The target is 17872_t:CDS:1, a protein from the Glomeraceae, a family of fungi that live in partnership with plant roots. The sequence used here may be a single domain of it.

Target sequence: MNGHTLLLFQKCNKPRTWTEHENITLAIEAIITMYETRLAESRPTRGQIHYQVGDLIGFISQCKEFAALVYDQTISAYVPRDKAWLQEKIVAHLRKKVGNQVYSYTNYEIADSLQGGRRNNRGL

The starting binder is a minibinder of 68 residues.

Starting design: MSEKEKRFEESIKFTNELIIALENGKITKAEMNELLIEEGIPFLGFLTKEDVRAFVRKNFPDFKKKKQ

This is the structural model for those sequences.
């Protein structure tokens, strides 16, 4: 139950939405997947997607609403978390993975690549 | 900015200040609960997954649930 997360967000021109995740890591991975799916849809061809962490952070900053309710076991309650908190967790998550993998990601298979491809590729 | 958006942001700031105080030993969990209830911030009443789901459905009815 610790880290059980409800994400609440609205992208420009999209309905207000909430999603549920069993922990903060899965919530963060869902945000990354959402951004990478957006990038893949804007490209003319399938292939490797390259982006800076700052581009993802900027995407979140531009969302009209982006927040979470996260269960914190130490206080036995859900705590509201804002964009800045979530952005910090995303940065920490990606820096942890950079110790195992490069910043460059292939397309829509980021979760599989991260699980199966723990070897370091490039430091980009 | 809507009244809900403004209240949510204020709740986040207030809650984070209390969490810091709790972590530093300045207040207890019981004191934190009392302060949040007095301010009308109901998040400490969310002890189960269903409690928090019900909170979102009641207070953010225009947010639609989506599968991840």
């Amino acid at each position: 139950m610790n880290g059980h997360t409800l994400l609440l967000f609205q992208k420009c021109n999209k309905p207000r939405t909430w999603t549920e995740h069993e922990n903060i890591t899965l919530a963060i991975e869902a945000i990354i997947t959402m951004y990478e799916t957006r990038l893949a849809e804007s490209r003319p061809t399938r292939g490797q997607i390259h982006y800076q962490v700052g581009d993802l952070i900027g995407f979140i900053s531009q969302c009209k609403e982006f927040a979470a309710l996260v269960y914190d076991q130490t206080i036995s309650a859900y705590v509201p978390r804002d964009k800045a908190w979530l952005q910090e967790k995303i940065v920490a998550h990606l820096r942890k993975k950079v110790g195992n993998q490069v910043y460059s990601y292939t397309n829509y298979e980021i979760a599989d690549s991260l699980q199966g491809g723990r070897r370091n590729n490039r430091g980009l | 900015m809507s009244e809900k958006e403004k209240r949510f942001e204020e709740s986040i700031k207030f809650t984070n200040e209390l969490i810091i105080a709790l972590e530093n030993g300045k207040i207890t969990k019981a004191e934190m609960n009392e302060l949040l209830i007095e301010e009308g911030i109901p998040f400490l009443g969310f002890l189960t997954k269903e409690d928090v789901r019900a909170f979102v459905r009641k207070n953010f009815p225009d947010f639609k649930k989506k599968k991840q």

It folds as three helices followed by a short strand near the C-terminus. The structures and the outcomes described here are all computed; no experiment has tested any of them, so each effect is a model's prediction.

In the starting model, helix 1 of the binder lies along one side of the site. Its Phe8 rests on the target's Ala67 and Pro80, Ile12 on Pro80 and Asp82, and Ile19 on Ile75 and Val79. Helix 3 covers a greasy patch, where the binder's Val52 meets the target's Leu6, Leu69 and Tyr78, and Val56 meets Leu8 and Trp18. The binder's strand runs beside the target's Arg16 to Trp18, and backbone hydrogen bonds join the two. Charged pairs sit around the rim: the binder's Glu5 with Arg16, Lys49 with Glu22, and Arg53 with Glu20.

The first variant carries four replacements: Leu22 to Ala, Phe63 to Ile, Lys66 to Arg and Gln68 to Leu. In the parent sequence, Leu22 touches the target's Ile75, and Phe63 lies over Leu8, Phe9, Arg16 and Thr17. Lys66 contacts Thr17 and shares backbone hydrogen bonds with Trp18, while Gln68 only hovers near Glu20, His21 and Ala30. For the four together, set against the parent sequence, the prediction reads: worse. The parent stays as it was. The model does not place this variant reliably, so its new contacts cannot be read. One plausible cost is the aromatic ring of Phe63, which Ile cannot replace.

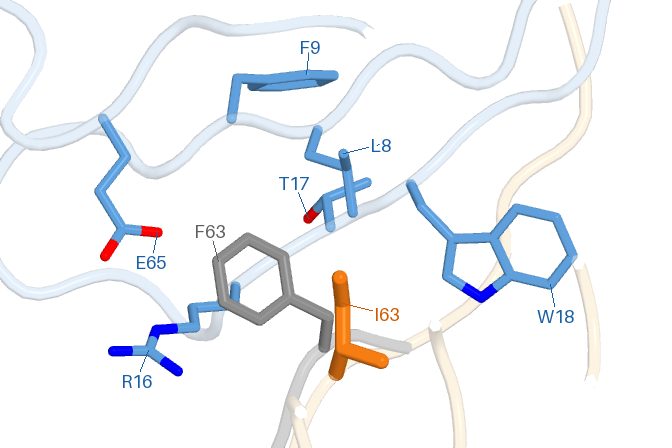
Close-up of Phe63 to Ile, with the old side chain in gray, the new one in orange and the target's Leu8, Phe9, Arg16, Thr17, Trp18 and Glu65 in blue. Only one of the repeated predictions is pictured each time, with dashes for its possible hydrogen bonds; the description keeps to bonds found in a majority of the models.

The next variant combines Ile12 to Asp, Lys29 to Tyr, Val52 to Ser and Phe55 to Leu. Ile12 sits against the target's Pro80 and Asp82, Lys29 against Ile75, Val52 against Leu6, Leu69 and Tyr78, and Phe55 against Leu69. It seems that this variant binds the target much less strongly than the parent sequence, as far as the model can predict, and the parent is kept. Again there is no trustworthy placement to inspect. The likely trouble is polarity: the variant puts an acid near the target's Asp82 and a hydroxyl group in a greasy patch.

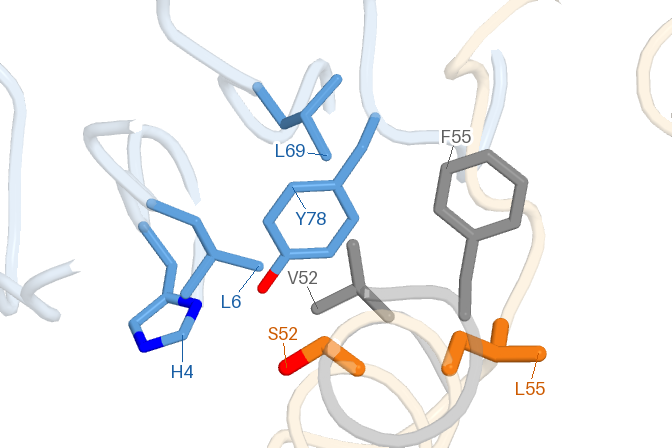
Close-up of Val52 to Ser and Phe55 to Leu, with the target's His4, Leu6, Leu69 and Tyr78.

Now two acidic positions change: Glu5 to Asn and Asp62 to Glu. Glu5 forms a salt bridge with the target's Arg16 but also lies close to Glu65, whose charge matches its own. Asp62 forms a second salt bridge with Arg16. What this pair does to predicted binding, relative to the parent sequence, is essentially nothing, and the parent is unchanged. Asn5 has no lasting contact with the target, and Glu62 still touches Arg16, though without a recorded salt bridge. Perhaps Glu5 gains little overall, since attraction to Arg16 is offset by repulsion from Glu65.

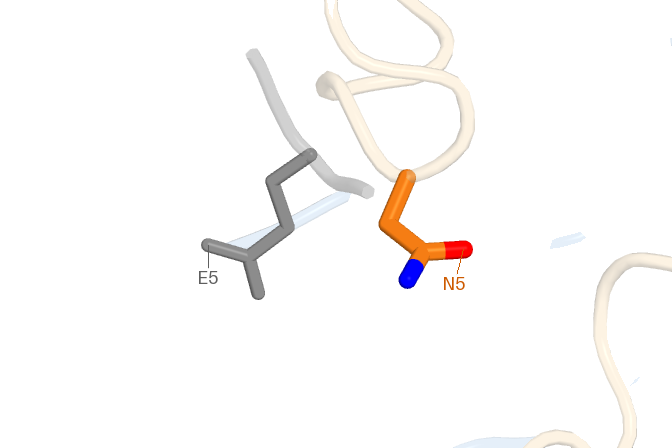
Close-up of Glu5 to Asn, with the old binder laid onto the new pose; no target residue is close enough to be drawn.

The same helix 1 position changes again, this time Glu5 to Lys, along with Val52 to Glu. Glu5 has the mixed surroundings just described, and Val52 sits among the target's Leu6, Leu69 and Tyr78. For this variant against the parent sequence, the predicted result is: far worse. Nothing is carried forward. The model settles on no dependable pose. A charged Glu52 facing two leucines and a tyrosine ring probably pays heavily for leaving water.

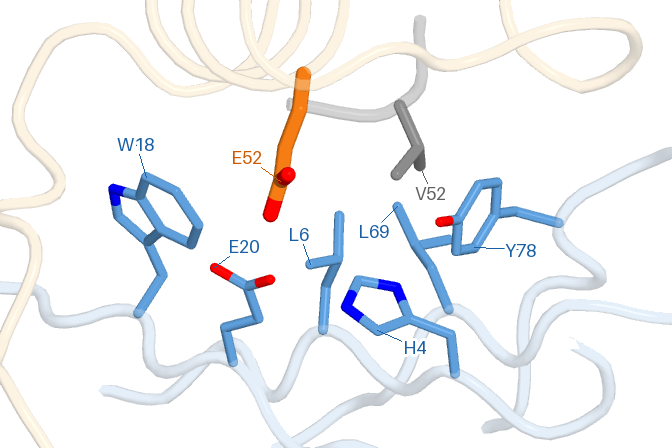
Close-up of Val52 to Glu, with the target's His4, Leu6, Trp18, Glu20, Leu69 and Tyr78.

Four replacements follow: Glu5 to Gln, Phe43 to Lys, Lys64 to Ala and Lys65 to Phe. Phe43 touches the target's Tyr78 and Pro80. Lys64 pairs through its backbone with Arg16 and Trp18, and Lys65 lies on Trp18 and bridges to Glu20. It seems that this variant would bind about as strongly as the parent sequence, which remains the reference. Gln5 is only loosely near Glu65, and Lys43 finds no steady partner. Phe65 covers Trp18 and Thr19, while Ile19 loses Val79 and Leu22 loses Ile75. Ala64 keeps both backbone pairings, as expected of bonds that do not involve the side chain.

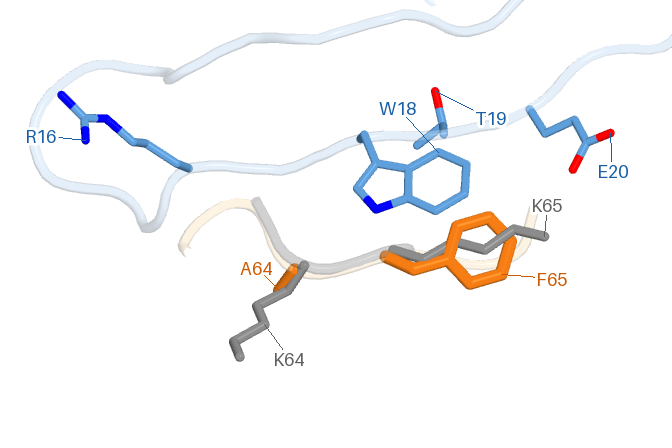
Close-up of Lys64 to Ala and Lys65 to Phe, with the target's Arg16, Trp18, Thr19 and Glu20.

The next variant has Glu9 to Gln on helix 1 and Val56 to Ala on helix 3. Glu9 makes no steady contact, while Val56 touches the target's Leu6, Leu8 and Trp18. What this pair does to predicted binding, relative to the parent sequence, is improve it. Both replacements are carried forward in a new parent. Gln9 now hydrogen-bonds to the target's Glu65, and Ala56 keeps only Trp18. The whole binder shifts: Asn33, Leu36 and Ile37 reach Ile75, while Ile19, Leu22 and Phe43 lose contacts. A neutral amide can approach Glu65 without the repulsion an acid would feel, which may help, but the two edits are not separated.

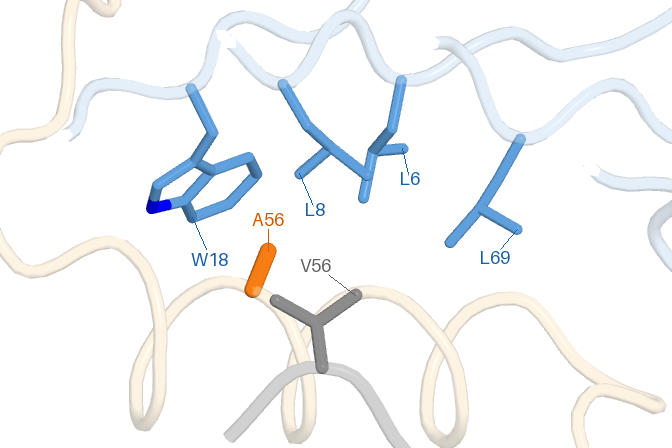
Close-up of Val56 to Ala, with the target's Leu6, Leu8, Trp18 and Leu69.

On this new parent, Lys49 becomes Ile and Lys67 becomes His. In the shifted pose Lys49 rests on the target's His4 and no longer bridges to Glu22; Lys67 has no steady contact. Predicted outcome for the pair against the parent sequence: equivalent. The parent stands. Ile49 still rests on His4, and His67 comes only loosely near His21. With no salt bridge at position 49 to lose, giving up the charge there plausibly costs little.

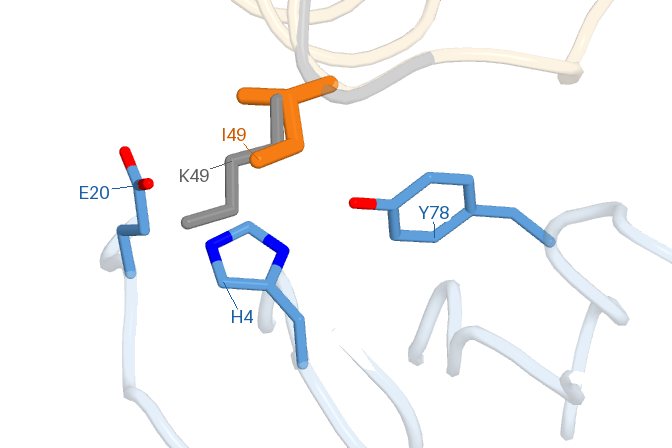
Close-up of Lys49 to Ile, with the old binder laid onto the new pose and the target's His4, Glu20 and Tyr78.

A subtle change comes next, Ile12 to Val, together with Lys67 to Arg. Ile12 touches the target's Asp82, and Lys67 is free of the target. It seems, on the model's prediction, that this variant binds far less strongly than the parent sequence, so neither edit is kept. Val12 actually touches more of the target, namely Pro80, Arg81 and Asp82, and Arg67 touches nothing steadily. Elsewhere, Phe46 gains Tyr78 and Leu47 gains Ala77, but Glu5 loses its salt bridge with Arg16, Gln9 its hydrogen bond to Glu65, and Leu36 its contact with Ile75. The contacts at position 12 do not explain the drop; the lost polar links may contribute.

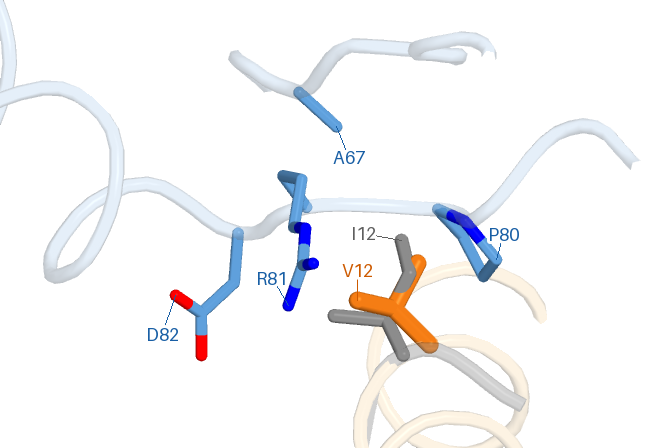
Close-up of Ile12 to Val, with the target's Ala67, Pro80, Arg81 and Asp82.

The strand is revisited with Phe63 to Tyr, accompanied by Lys67 to Ser. Phe63 now lies against the target's Trp18, and Lys67 is still without a partner. What this variant does to predicted binding, relative to the parent sequence, is essentially nothing, and the parent is retained. Tyr63 stays on Trp18, and Ser67 sits loosely near Ser113 and Gly117. The backbone hydrogen bond from Phe60 to Trp18 disappears. Tyr keeps the aromatic ring that faces Trp18, which probably accounts for the tolerance.

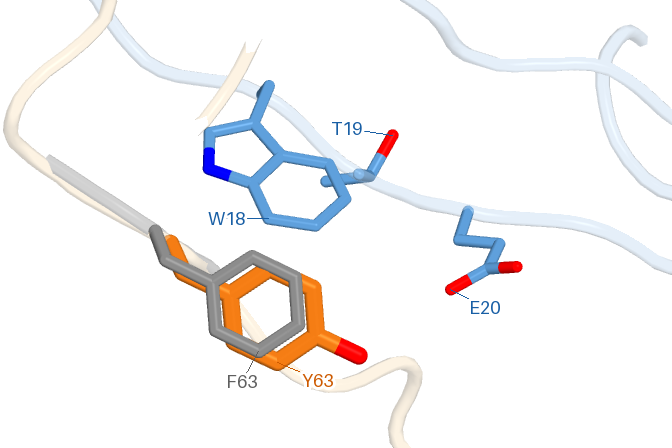
Close-up of Phe63 to Tyr, with the target's Trp18, Thr19 and Glu20.

At the same strand position, Phe63 to Arg is now combined with Leu47 to Trp. Leu47 lies loosely near the target's Tyr71, Ser76, Ala77 and Tyr78, and Phe63 covers Trp18. The comparison with the parent sequence is predicted to come out far worse, and the parent does not change. Arg63 still touches Trp18, while Trp47 is near Tyr78 alone. The binder shifts, with Thr15, Ile19 and Leu44 gaining contacts, while Phe8 loses Leu69 and both Asn33 and Leu36 lose Ile75. The bulk of Trp47 may help force this movement, though the two edits cannot be told apart.

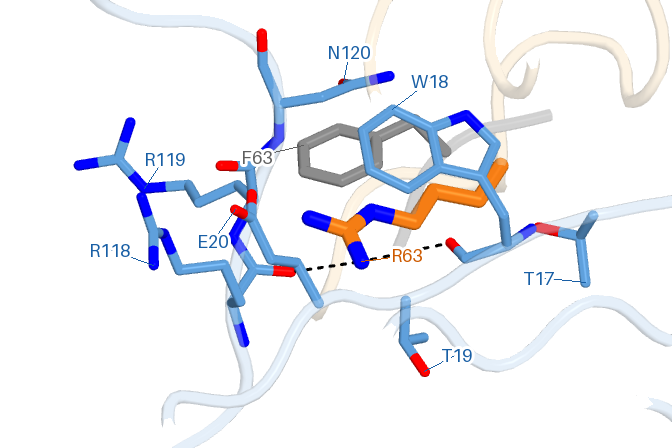
Close-up of Phe63 to Arg, with the target's Thr17, Trp18, Thr19, Glu20, Arg118, Arg119 and Asn120.

Two phenylalanines change next: Phe8 to Val and Phe60 to Trp. Phe8 fills a space between the target's Leu8, Ala67 and Leu69. Phe60 touches Leu8, Arg16, Thr17, Trp18 and Glu65, and its backbone hydrogen-bonds to Trp18. It seems that this variant is much the weaker binder of the two in the model's prediction, and the parent sequence is kept. No reliable pose emerges. One replacement is smaller than the ring it succeeds and the other larger, so a poorer fit is a reasonable guess.

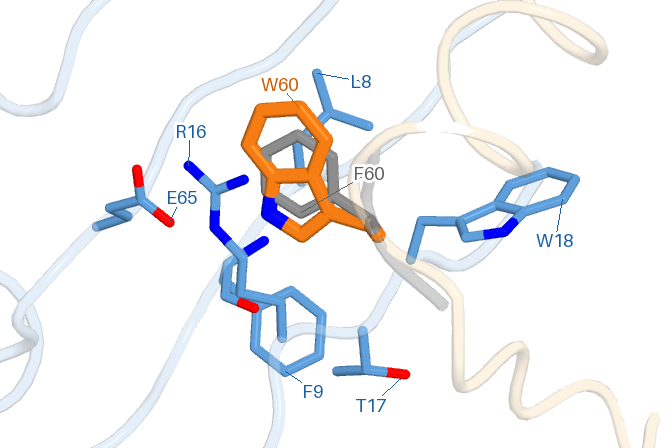
Close-up of Phe60 to Trp, with the target's Leu8, Phe9, Arg16, Thr17, Trp18 and Glu65.

Four replacements come together here: Phe8 to Met, Ser11 to Trp, Thr15 to Val and Val52 to Ala. Phe8 and Val52 hold the greasy contacts already described. Ser11 is loosely near the target's Pro80, and Thr15 loosely near Val79, Pro80 and Arg81. What this set does to predicted binding, relative to the parent sequence, is reduce it greatly, and none of it is kept. Met8 is left only near Glu65, Trp11 finds no steady partner, and Ala52 loses Leu69. Val15 does settle on Pro80. The pose shifts, and the links from Glu5 to Arg16 and from Gln9 to Glu65 vanish. The loss of greasy surface at positions 8 and 52 is a likely contributor.

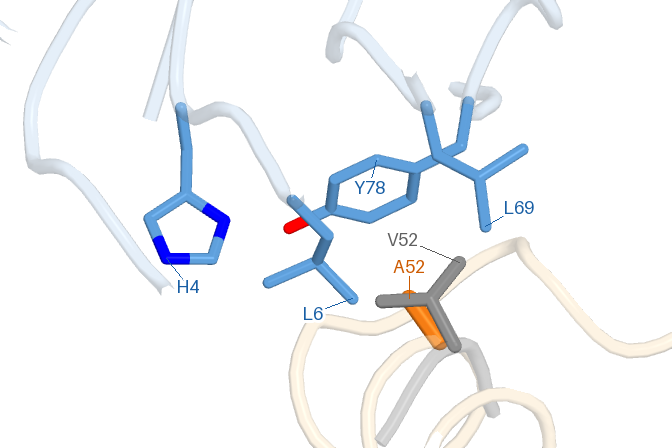
Close-up of Val52 to Ala, with the target's His4, Leu6, Leu69 and Tyr78.

Thr15 to Val returns in different company: Leu47 to Thr, Asp62 to Glu and Lys64 to Ala. Thr15 and Leu47 have only loose neighbors. Asp62 touches the target's Pro15 and Thr17 and pairs through its backbone with Arg16 and Trp18; Lys64 touches Thr17 and Thr19 and pairs with Trp18. The predicted verdict on the four, against the parent sequence, is: better. All four enter the new parent. Val15 now rests on Val79 and Pro80, Thr47 stays loosely placed, and Glu62 and Ala64 keep their backbone pairings. Asn16 gains a hydrogen bond to Asp82 and Phe46 gains Tyr78, while Phe60 loses its backbone bond to Trp18. A greasy Val15 suits Val79 and Pro80, but the credit cannot be assigned to it alone.

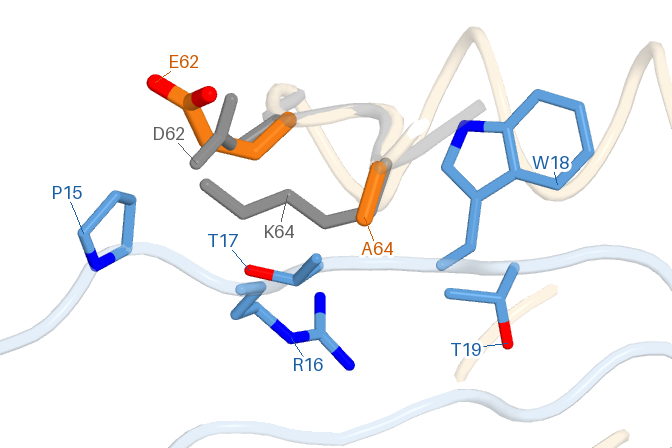
Close-up of Asp62 to Glu and Lys64 to Ala, with the target's Pro15, Arg16, Thr17, Trp18 and Thr19.

From this parent, Ile41 becomes Leu and Glu62 becomes Ala. Ile41 touches the target's Ala77, and Glu62 holds the strand contacts just listed. It seems that this variant binds far less strongly than the parent sequence, again as a prediction, and the parent is unchanged. Leu41 has no steady contact. Ala62 keeps Pro15 but loses Thr17 and the backbone pairing with Arg16 and Trp18. Ile19 gains Val79, and the side chain of Lys29 bonds to the backbone of Thr74, but Phe8, Asn33 and Leu36 each lose a contact. The loosened strand pairing may be a large part of the cost.

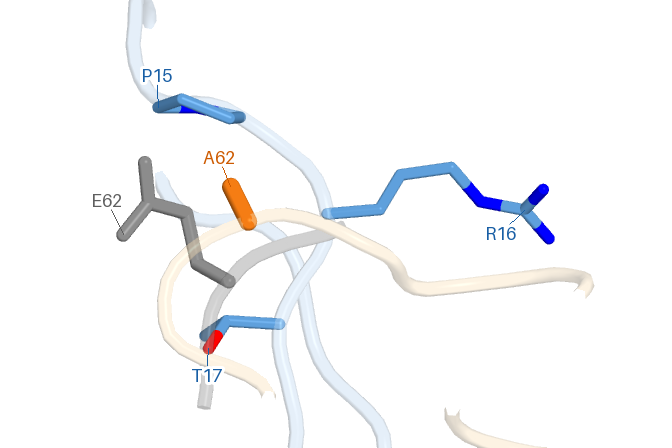
Close-up of Glu62 to Ala, with the target's Pro15, Arg16 and Thr17.

The next pair is Ile19 to Thr and Leu36 to Tyr. Ile19 is only loosely near the target's Arg81, and Leu36 touches Ile75. What this pair does to predicted binding, relative to the parent sequence, is improve it by a large margin, and both replacements are carried forward. Thr19 remains loosely near Arg81. Tyr36 spreads over Ile75, Val79 and Pro80, and its side chain hydrogen-bonds to the backbone of Tyr78. A ring with a hydroxyl group can serve greasy and polar neighbors at once, so Tyr36 is the likelier source of the gain, though it is not tested alone.

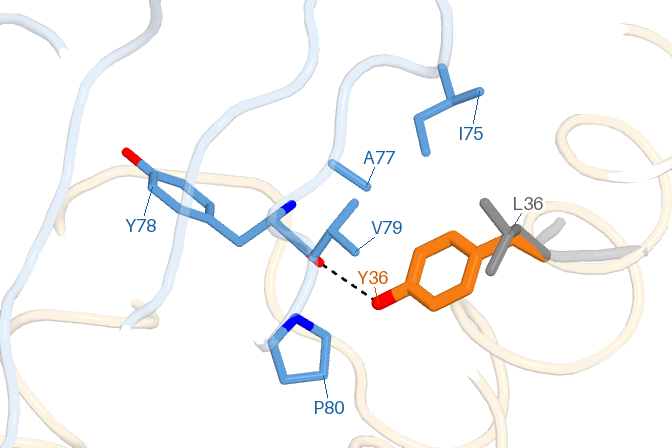
Close-up of Leu36 to Tyr, with the target's Ile75, Ala77, Tyr78, Val79 and Pro80.

Two conservative replacements follow, Glu5 to Asp and Phe46 to Tyr. Glu5 bridges to the target's Arg16 beside Glu65, and Phe46 touches Leu69 and Tyr78 while pairing with Tyr78 through the backbone. The pair, compared with the parent sequence, is predicted to be worse, and the parent is kept. Asp5 and Tyr46 reproduce all of these contacts, and Gln9, Thr47 and Lys49 even gain some. The contacts therefore do not explain the result.

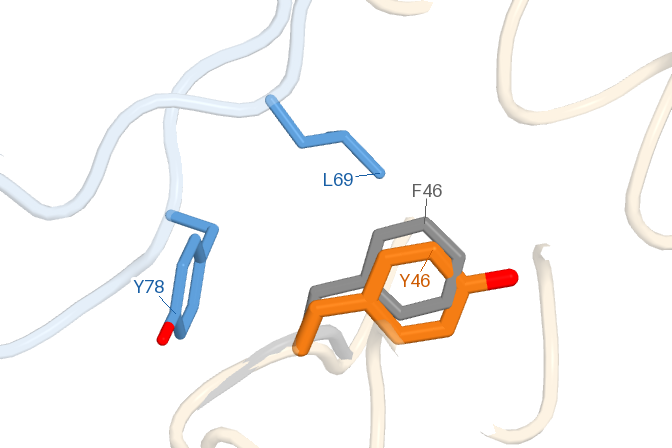
Close-up of Phe46 to Tyr, with the target's Leu69 and Tyr78.

Four replacements, Asn33 to Ser, Val52 to Ile, Ala56 to Leu and Asn59 to Ser, are made together. Asn33 touches the target's Ile75, Val52 the patch of Leu6, Leu69 and Tyr78, and Ala56 Trp18, while the backbone of Asn59 hydrogen-bonds to Arg16. It seems that this variant binds far less strongly than the parent sequence, by the model's prediction, and nothing is carried forward. No pose can be relied on. Ile52 and Leu56 are both larger than the residues they replace, so crowding on helix 3 is a fair suspicion.

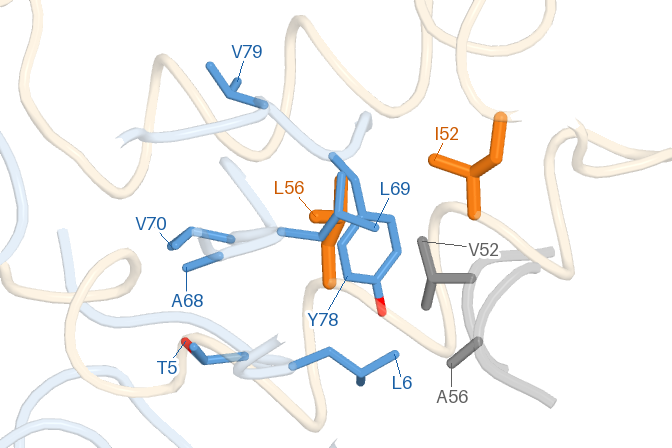
Close-up of Val52 to Ile and Ala56 to Leu, with the variant laid onto the earlier design's pose and the target's Thr5, Leu6, Ala68, Leu69, Val70, Tyr78 and Val79.

The best design overall is thus the parent that gained Thr19 and Tyr36. It differs from the start by Gln9, Val15, Thr19, Tyr36, Thr47, Ala56, Glu62 and Ala64, and it is predicted to bind far more strongly.

Final design: MSEKEKRFQESIKFVNELTIALENGKITKAEMNELYIEEGIPFLGFTTKEDVRAFARKNFPEFAKKKQ

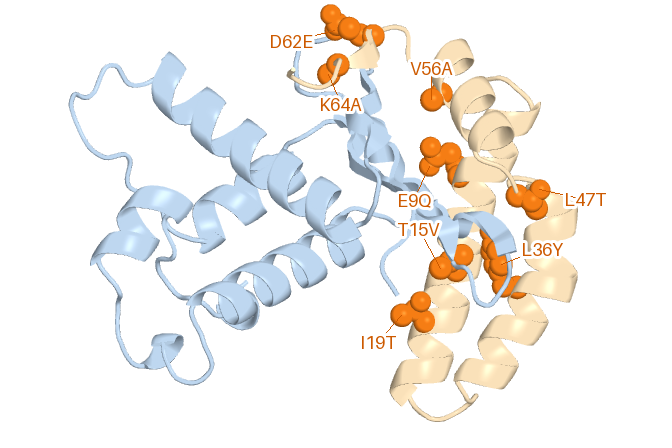
The whole final complex, with the target in pale blue, the binder in pale orange and the side chains that differ from the start as orange spheres.

What the predictions favor for this target is a greasy core held in place by strand pairing. The patch of Leu6, Leu8, Ala67, Leu69 and Tyr78 wants Phe8 and Val52 on the binder. Every variant that changes either one is predicted to be far worse, whether the newcomer is polar, charged, smaller or larger, although other edits are always present. Ile12 also looks worth keeping, since even Val there accompanies a large predicted loss.

Trp18 wants an aromatic partner at position 63: Phe and Tyr look interchangeable, while the variants with Ile or Arg fare worse. Beside it, position 56 seems to prefer a small residue. Ala arrives with an improvement and Leu with a large loss, each in mixed company. The strand should keep its backbone pairing with Arg16 and Trp18. Asp or Glu at position 62 and Ala at position 64 are compatible with that pairing, whereas Ala at position 62 appears alongside its loss.

The ridge of Ile75, Val79 and Pro80 favors broad, mostly greasy side chains, with Tyr36 the clearest example and Val15 a probable helper. Near Glu65, a neutral Gln9 looks suitable. Glu5 can apparently give way to Asn or Gln at little cost, but the variants with Lys or Asp do worse for reasons that remain unsettled. Positions 49 and 67 seem forgiving. Above all, the predictions advise against placing charge in the greasy patch or altering the size of side chains that already fill it.